Q: What surface of the target, a DUF2283 domain-containing protein from the FCB group, does this nanobody cover?

Target sequence: MKTVSLQITYRKGKPFAAYIYLSRRNGQKSVRTEAISEDFLIDYAQDETPLGIEIVSPGMVSIDEIQAVFDRLRISRPPRIELEPLKAA

Starting nanobody: EVQLVESGGGLVQPGGSLRLSCAASGFTKPILEMSWVRQAPGKGLEWVATINDDGSDIDYVDSVKGRFTISRDNAKKSLYLQMNSLRAEDTAVYYCAKEVSRKPFGPYRGQGTLVTVSS

Backbone model:
Amino acid sequence: MKTVSLQITYRKGKPFAAYIYLSRRNGQKSVRTEAISEDFLIDYAQDETPLGIEIVSPGMVSIDEIQAVFDRLRISRPPRIELEPLKAA
Amino acid sequence: EVQLVESGGGLVQPGGSLRLSCAASGFTKPILEMSWVRQAPGKGLEWVATINDDGSDIDYVDSVKGRFTISRDNAKKSLYLQMNSLRAEDTAVYYCAKEVSRKPFGPYRGQGTLVTVSS
């Protein structure tokens, strides 16, 4: 079972942004967004559950940097294989 | 910490011109797409123009086409908006923004610079 769901947005055939959907309780919606760096935004539910990670420029970050965001949010890192689609050109 | 700072706003008569500038600081990676957005008094944010990293892809909202020109200087990490043939409807606070695809008016935006077009 995958632990995260990954969406990549393309513009003119090039990766433009990516989004990682995290686990959420029934019906939770994002109510607050935090820019934790120039590379990452975090969407939070009303109870401060992290709901998603936006990767501002996927081609400019490493898988290690992405996994460090999970550490910051105090949630388990996904396996690297689940993040491999960010490297597929 | 990343910062965008707009300048160049002011009071101008209809038909006049202004040039807005935006200085980016604290970014360690190239800024891909940048935009100007504006907010008229009592209104929501309106997208004005976008330019990609090398200037090869530029787009404008229809109401400013032929009057406004977006440009950038990557060495100075600066974005510009040349505004000609200004109209009263162009009165707004103008914001410089780094584009984020899921957050079109997202957190990478400055405090704005006020443009007032009035007789």

A: It covers several strands and their neighboring loops. The target offers hydrophobic side chains at F16, L41, V56 and M60, acidic ones at E38, D39, D43, E54 and E65, and a basic pair at R11 and K12. Every structure here, and every gain, loss or tie, is computed rather than measured. Numbering is sequential along each chain, not an antibody scheme, and each mutant is compared with the parent, meaning the best design so far.

Q: Binder E99, in CDR3, has no steady contact with the target. Is E99→G predicted to bind better, worse, or the same as the parent?

A: Worse. The mutant has no reliable modelled position on the target, so contacts cannot explain the result. Glycine may make the loop too flexible, or remove a side chain that supports its shape.

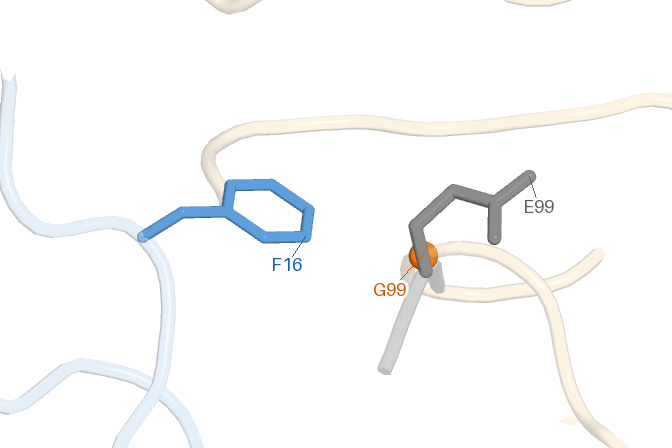
E99→G is laid onto the parent's pose near target F16, with the old side chain in gray, the new residue in orange and the target in blue. Throughout, dashed lines are the polar contacts of just the one model drawn; some don't hold up in repeat predictions, and the text doesn't count them.

Q: Binder L32, in CDR1, rests against target M60. Is binding lost with L32→I?

A: No, it is predicted to be preserved. Isoleucine makes no lasting target contact, while binder V2 picks up one with target E38. The leucine's contact seems dispensable, but a tie leaves the parent unchanged.

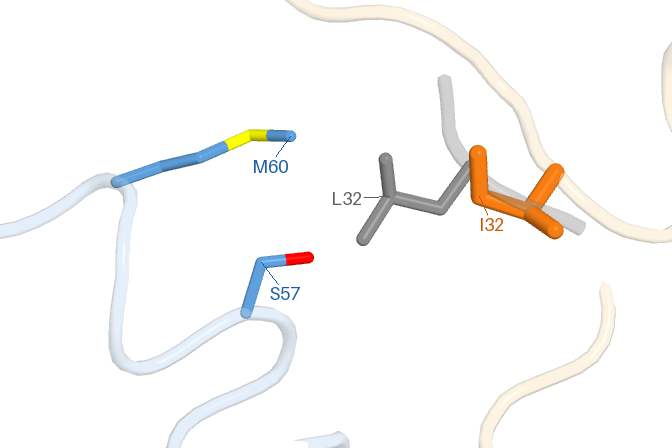
L32→I is shown with target S57 and M60.

Q: Binder R102, in CDR3, hydrogen-bonds to target Q7 and Y21, lies against Y19 and E54, and bonds to E54 through its backbone. Does R102→Q give better affinity than the parent has?

A: No, poorer predicted affinity. No dependable binding arrangement emerges. Glutamine is shorter and neutral, so it plausibly lacks the reach and charge that suit this acidic area.

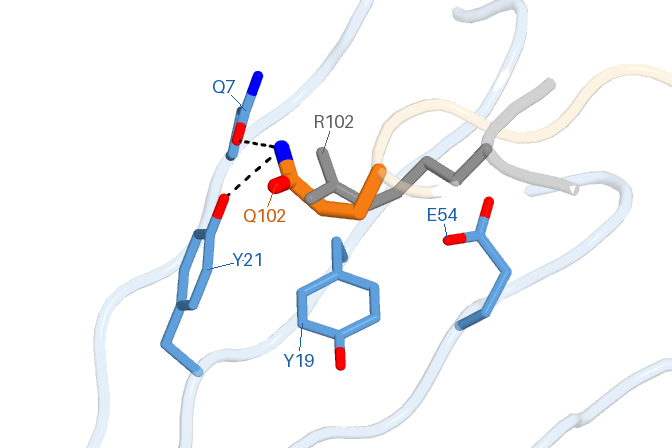
R102→Q is shown with target Q7, Y19, Y21 and E54.

Q: Binder F27, in CDR1, leans on target E38. Is the F27→N mutant better, worse, or the same?

A: Worse, by prediction, and its placement on the target is uncertain. A small polar side chain may fail to replace the ring's support for CDR1.

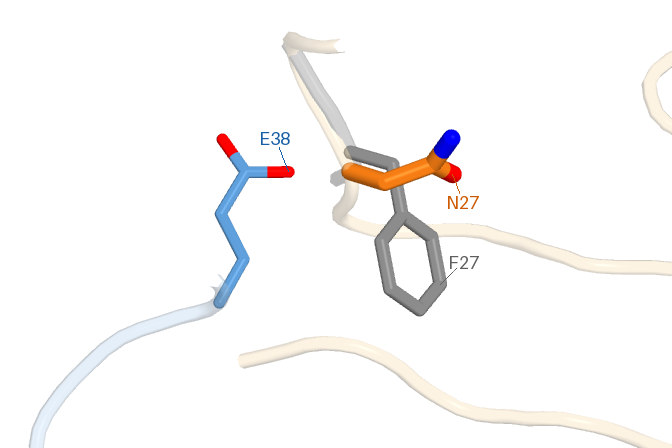
F27→N is shown with target E38.

Q: Binder K29, in CDR1, forms salt bridges with target D39 and E65, touches E38 and M60, and has a backbone hydrogen bond to E38. Is binding lost with K29→R?

A: No, computed binding holds. Arginine keeps most of those contacts, trading the bridge to target E65 for a hydrogen bond to the backbone of M60. Binder L32, K98 and V100 lose contacts elsewhere. Keeping the positive charge may be what matters, and lysine stays.

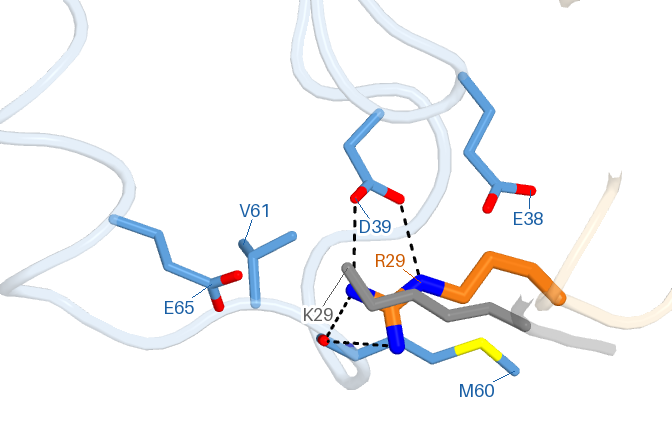
K29→R is shown with target E38, D39, M60, V61 and E65.

Q: Binder E33, in CDR1, makes a salt bridge with target R11 and touches F16. Does E33→Y give better affinity?

A: Yes, better predicted affinity, and this mutant becomes the parent. Tyrosine lies against target R11 and F16. Binder D57 and E99 now form salt bridges with that arginine, and the backbone of binder S101 bonds to target E54, although binder L32, V100 and R102 shed contacts. The ring probably supplies a broader packing surface while nearby acids take over the charge pairing.

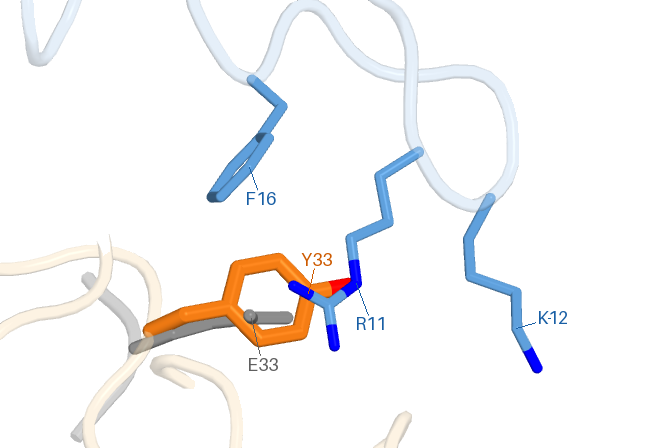
E33→Y is shown with target R11, K12 and F16.

Q: Binder D54, in CDR2, only grazes target K14. How does D54→L compare with the new parent?

A: About the same in predicted binding, so it is not kept. Leucine finds no steady partner, and binder D57 loses its bridge to target R11. The position seems too peripheral for a hydrophobic side chain to help.

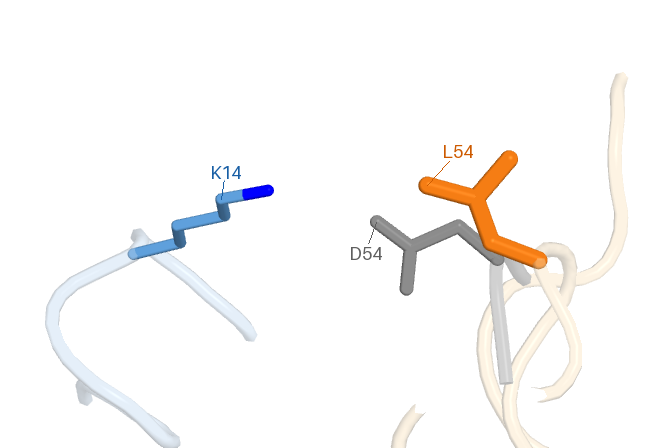
D54→L is shown with target K14.

Q: Binder K29 still bridges to target D39 and E65 and contacts E38 and M60. With binder Y33 in place, is binding lost with K29→R?

A: No, it is again predicted to be preserved. Arginine retains both bridges and adds a hydrogen bond to the backbone of target M60, but binder F27 and K98 lose their contacts with target E38. These changes may cancel out, and the parent keeps lysine.

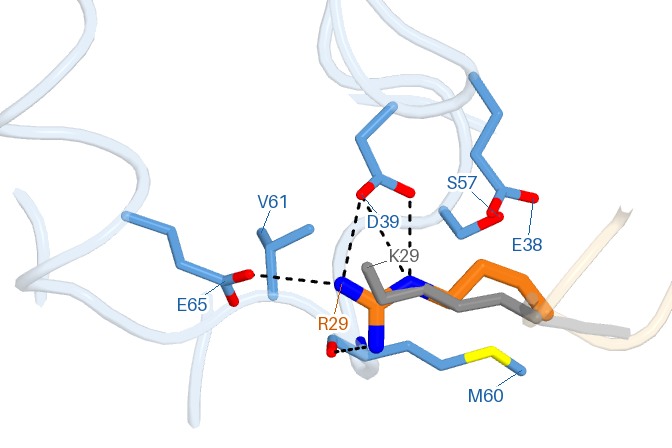
K29→R is shown with target E38, D39, S57, M60, V61 and E65.

Q: Binder K98, in CDR3, hydrogen-bonds to the backbone of target E38 and sits against V56. Does K98→S improve affinity?

A: No, predicted affinity is far poorer, with no trustworthy arrangement of the complex. Serine is probably too short to fill this space, and it removes a positive charge near an acidic loop. The hydrogen bond alone is unlikely to explain the drop, since both K29→R mutants lose it and still tie.

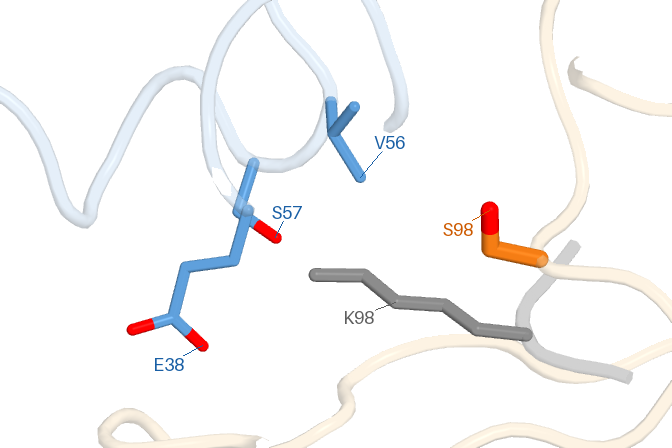
K98→S is shown with target E38, V56 and S57.

Q: Binder T28, in CDR1, hydrogen-bonds to target E38 through both side chain and backbone. Is T28→D better, worse, or the same?

A: Worse in the predictions. The backbone bond survives, but the side-chain bond gives way to a negative charge close to target E38. Replacing a hydrogen-bond donor with a repelling acid likely accounts for the loss.

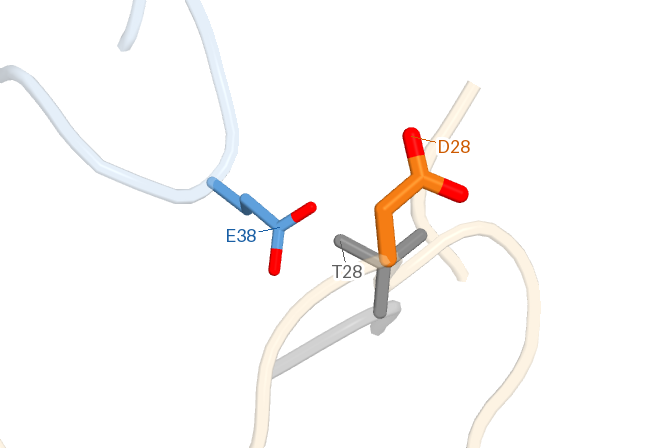
T28→D is shown with target E38.

Q: Binder F27 lies against target E38 in this parent too. Is binding lost with F27→L?

A: Yes, predicted binding declines sharply, and the mutant cannot be placed with confidence. Since asparagine also fares badly, on the earlier parent, the position may need the ring's size and flat shape. Hydrophobicity alone seems insufficient.

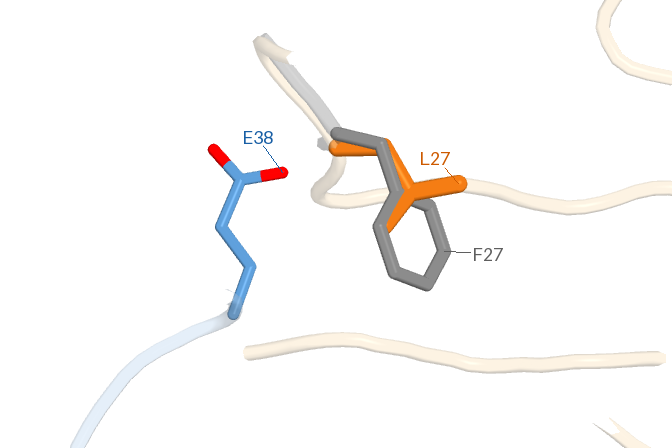
F27→L is shown with target E38.

Q: Binder D57, in CDR2, forms salt bridges with target R11 and K12. Does D57→Q give better affinity than the parent has?

A: No, poorer computed affinity. Glutamine still touches target K12 but makes neither bridge, and binder L32 loses a contact with target F16. This basic patch appears to favor a negative partner.

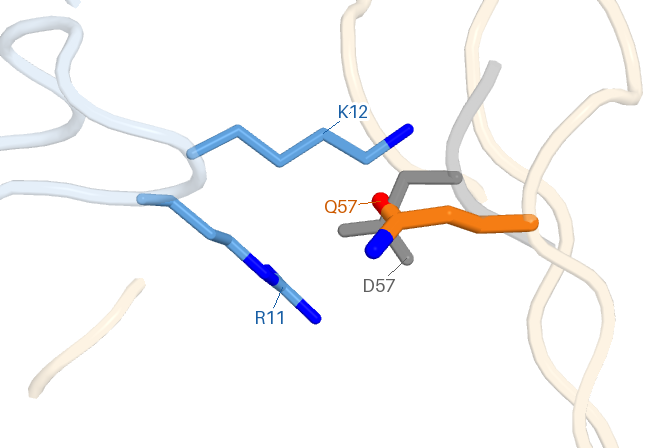
D57→Q is shown with target R11 and K12.

Q: Binder G26, in CDR1, just brushes target E38. Does G26→K come out better, worse, or the same?

A: The same, as modelled, so glycine stays. Lysine also makes only glancing contact with target E38. An opposite charge presumably adds little unless it is positioned to pair.

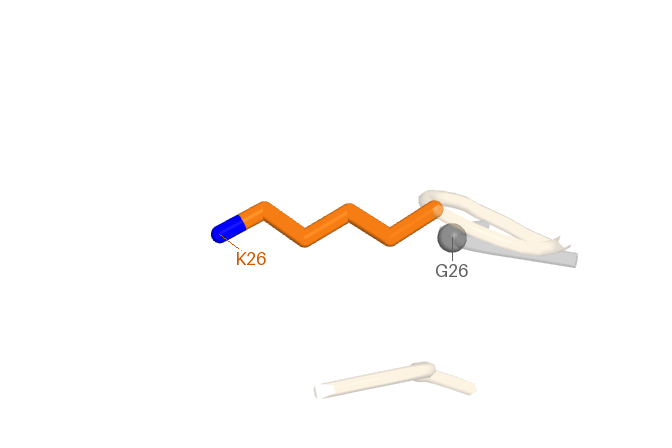
G26→K is shown, with no target residue near enough to draw.

Q: Binder E99 now has a salt bridge with target R11. Is binding lost with E99→D?

A: Yes, it is expected to decline. Aspartate keeps the bridge and touches target F16, while binder L32 loses contact with that ring. The contacts do not clearly explain the drop, though the shorter side chain might strain the pairing or the loop.

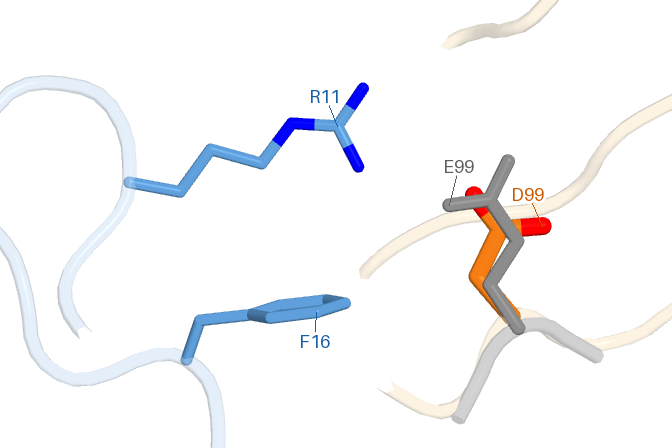
E99→D is shown with target R11 and F16.

Q: Binder V100, in CDR3, nestles against target L41 and V56. Does V100→T give better affinity?

A: Yes, modelled affinity is better, and this becomes the parent. Threonine keeps only the contact with target V56. Binder R102 gains a salt bridge with target D43 and shifts from Y19 to L41, and binder K29 bonds to the backbone of target M60. Binder L32 and S101 lose touch with target F16. Threonine resembles valine in shape but is more polar, and the benefit may come indirectly from the loop settling differently.

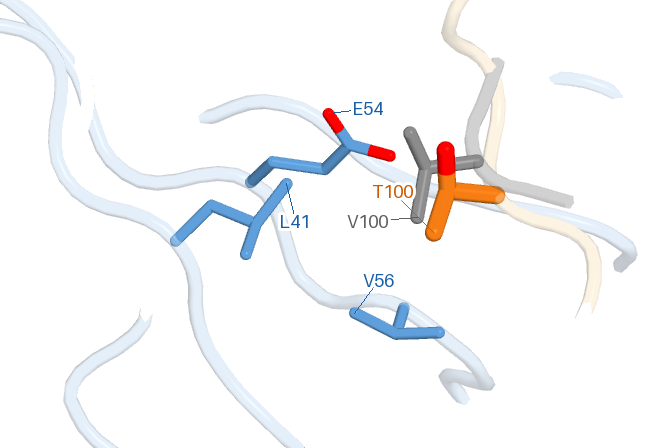
V100→T is shown with target L41, E54 and V56.

Q: Binder L32 now only skims target P15, S57 and M60. Is L32→I better, worse, or the same here?

A: Predicted to be about the same, and leucine stays. Isoleucine does reach target M60 this time, which again suggests that this contact counts for little.

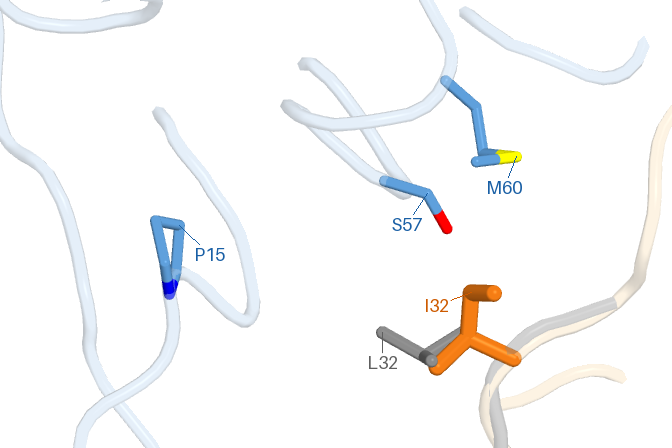
L32→I is shown with target P15, S57 and M60.

Q: Binder S101, in CDR3, hydrogen-bonds to target E54 through its backbone and its hydroxyl. Is binding lost with S101→L?

A: No, predicted binding improves, and the mutation is kept. Leucine retains the backbone bond and fits against target T9, F16, A17, Y19 and E54. Binder K98 and T100 gain contacts with target V56 and L41 respectively, while binder K29 packs less against target E38. Covering this largely nonpolar strand surface probably outweighs the lost hydroxyl bond.

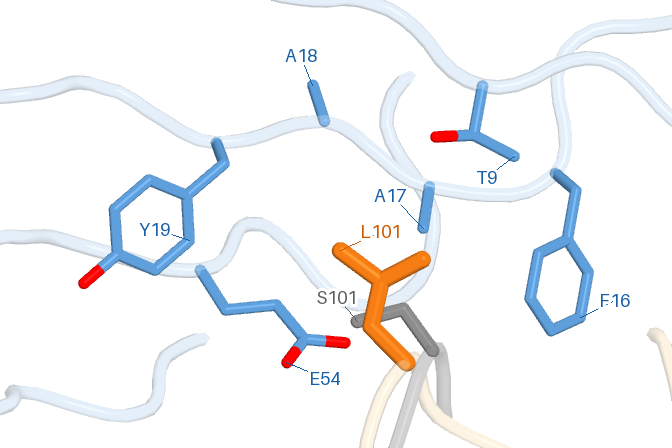
S101→L is shown with target T9, F16, A17, A18, Y19 and E54.

Q: Which design ranks best overall?

A: The one carrying E33→Y + V100→T + S101→L. It is predicted to bind far better than the start, and its interface is modelled with confidence.

Its sequence: EVQLVESGGGLVQPGGSLRLSCAASGFTKPILYMSWVRQAPGKGLEWVATINDDGSDIDYVDSVKGRFTISRDNAKKSLYLQMNSLRAEDTAVYYCAKETLRKPFGPYRGQGTLVTVSS

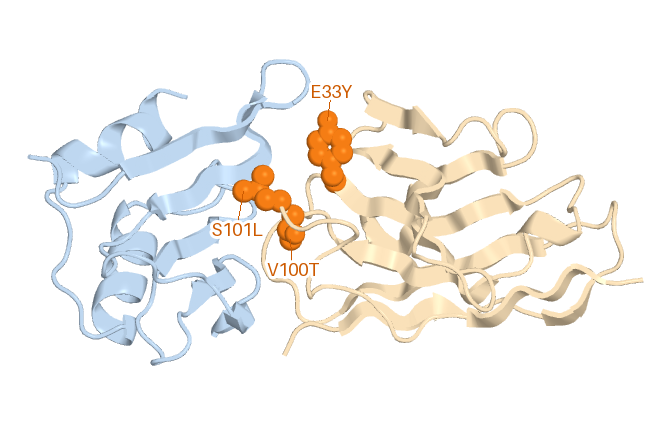
The whole final complex is shown with the target in pale blue, the binder in pale orange and the side chains that differ from the start as orange spheres.

Q: What does this target want from a binder?

A: Around target F16, the predictions favor broad packing, from an aromatic ring at binder position 33 and leucine at 101. They prefer threonine to valine at binder 100, beside target L41 and V56. Binder P107 and Y108 also cover the area around target A35 and L41, though no mutant tests them.

They also favor matched charges. Binder D57 and E99 face target K12 and R11, lysine or arginine at binder 29 faces target D39 and E65, and binder R102 pairs with target D43 and E54. Around target E38, the preferred binder residues are an aromatic F27, a hydrogen-bonding T28 and a long, positive K98.

The predictions argue against putting an acid at binder 28, removing the ring at 27, neutralizing 57, 98 or 102, or shortening 99, even with its charge intact. The substitutions tried at binder 26, 32 and 54, on the rim of the interface, make little computed difference.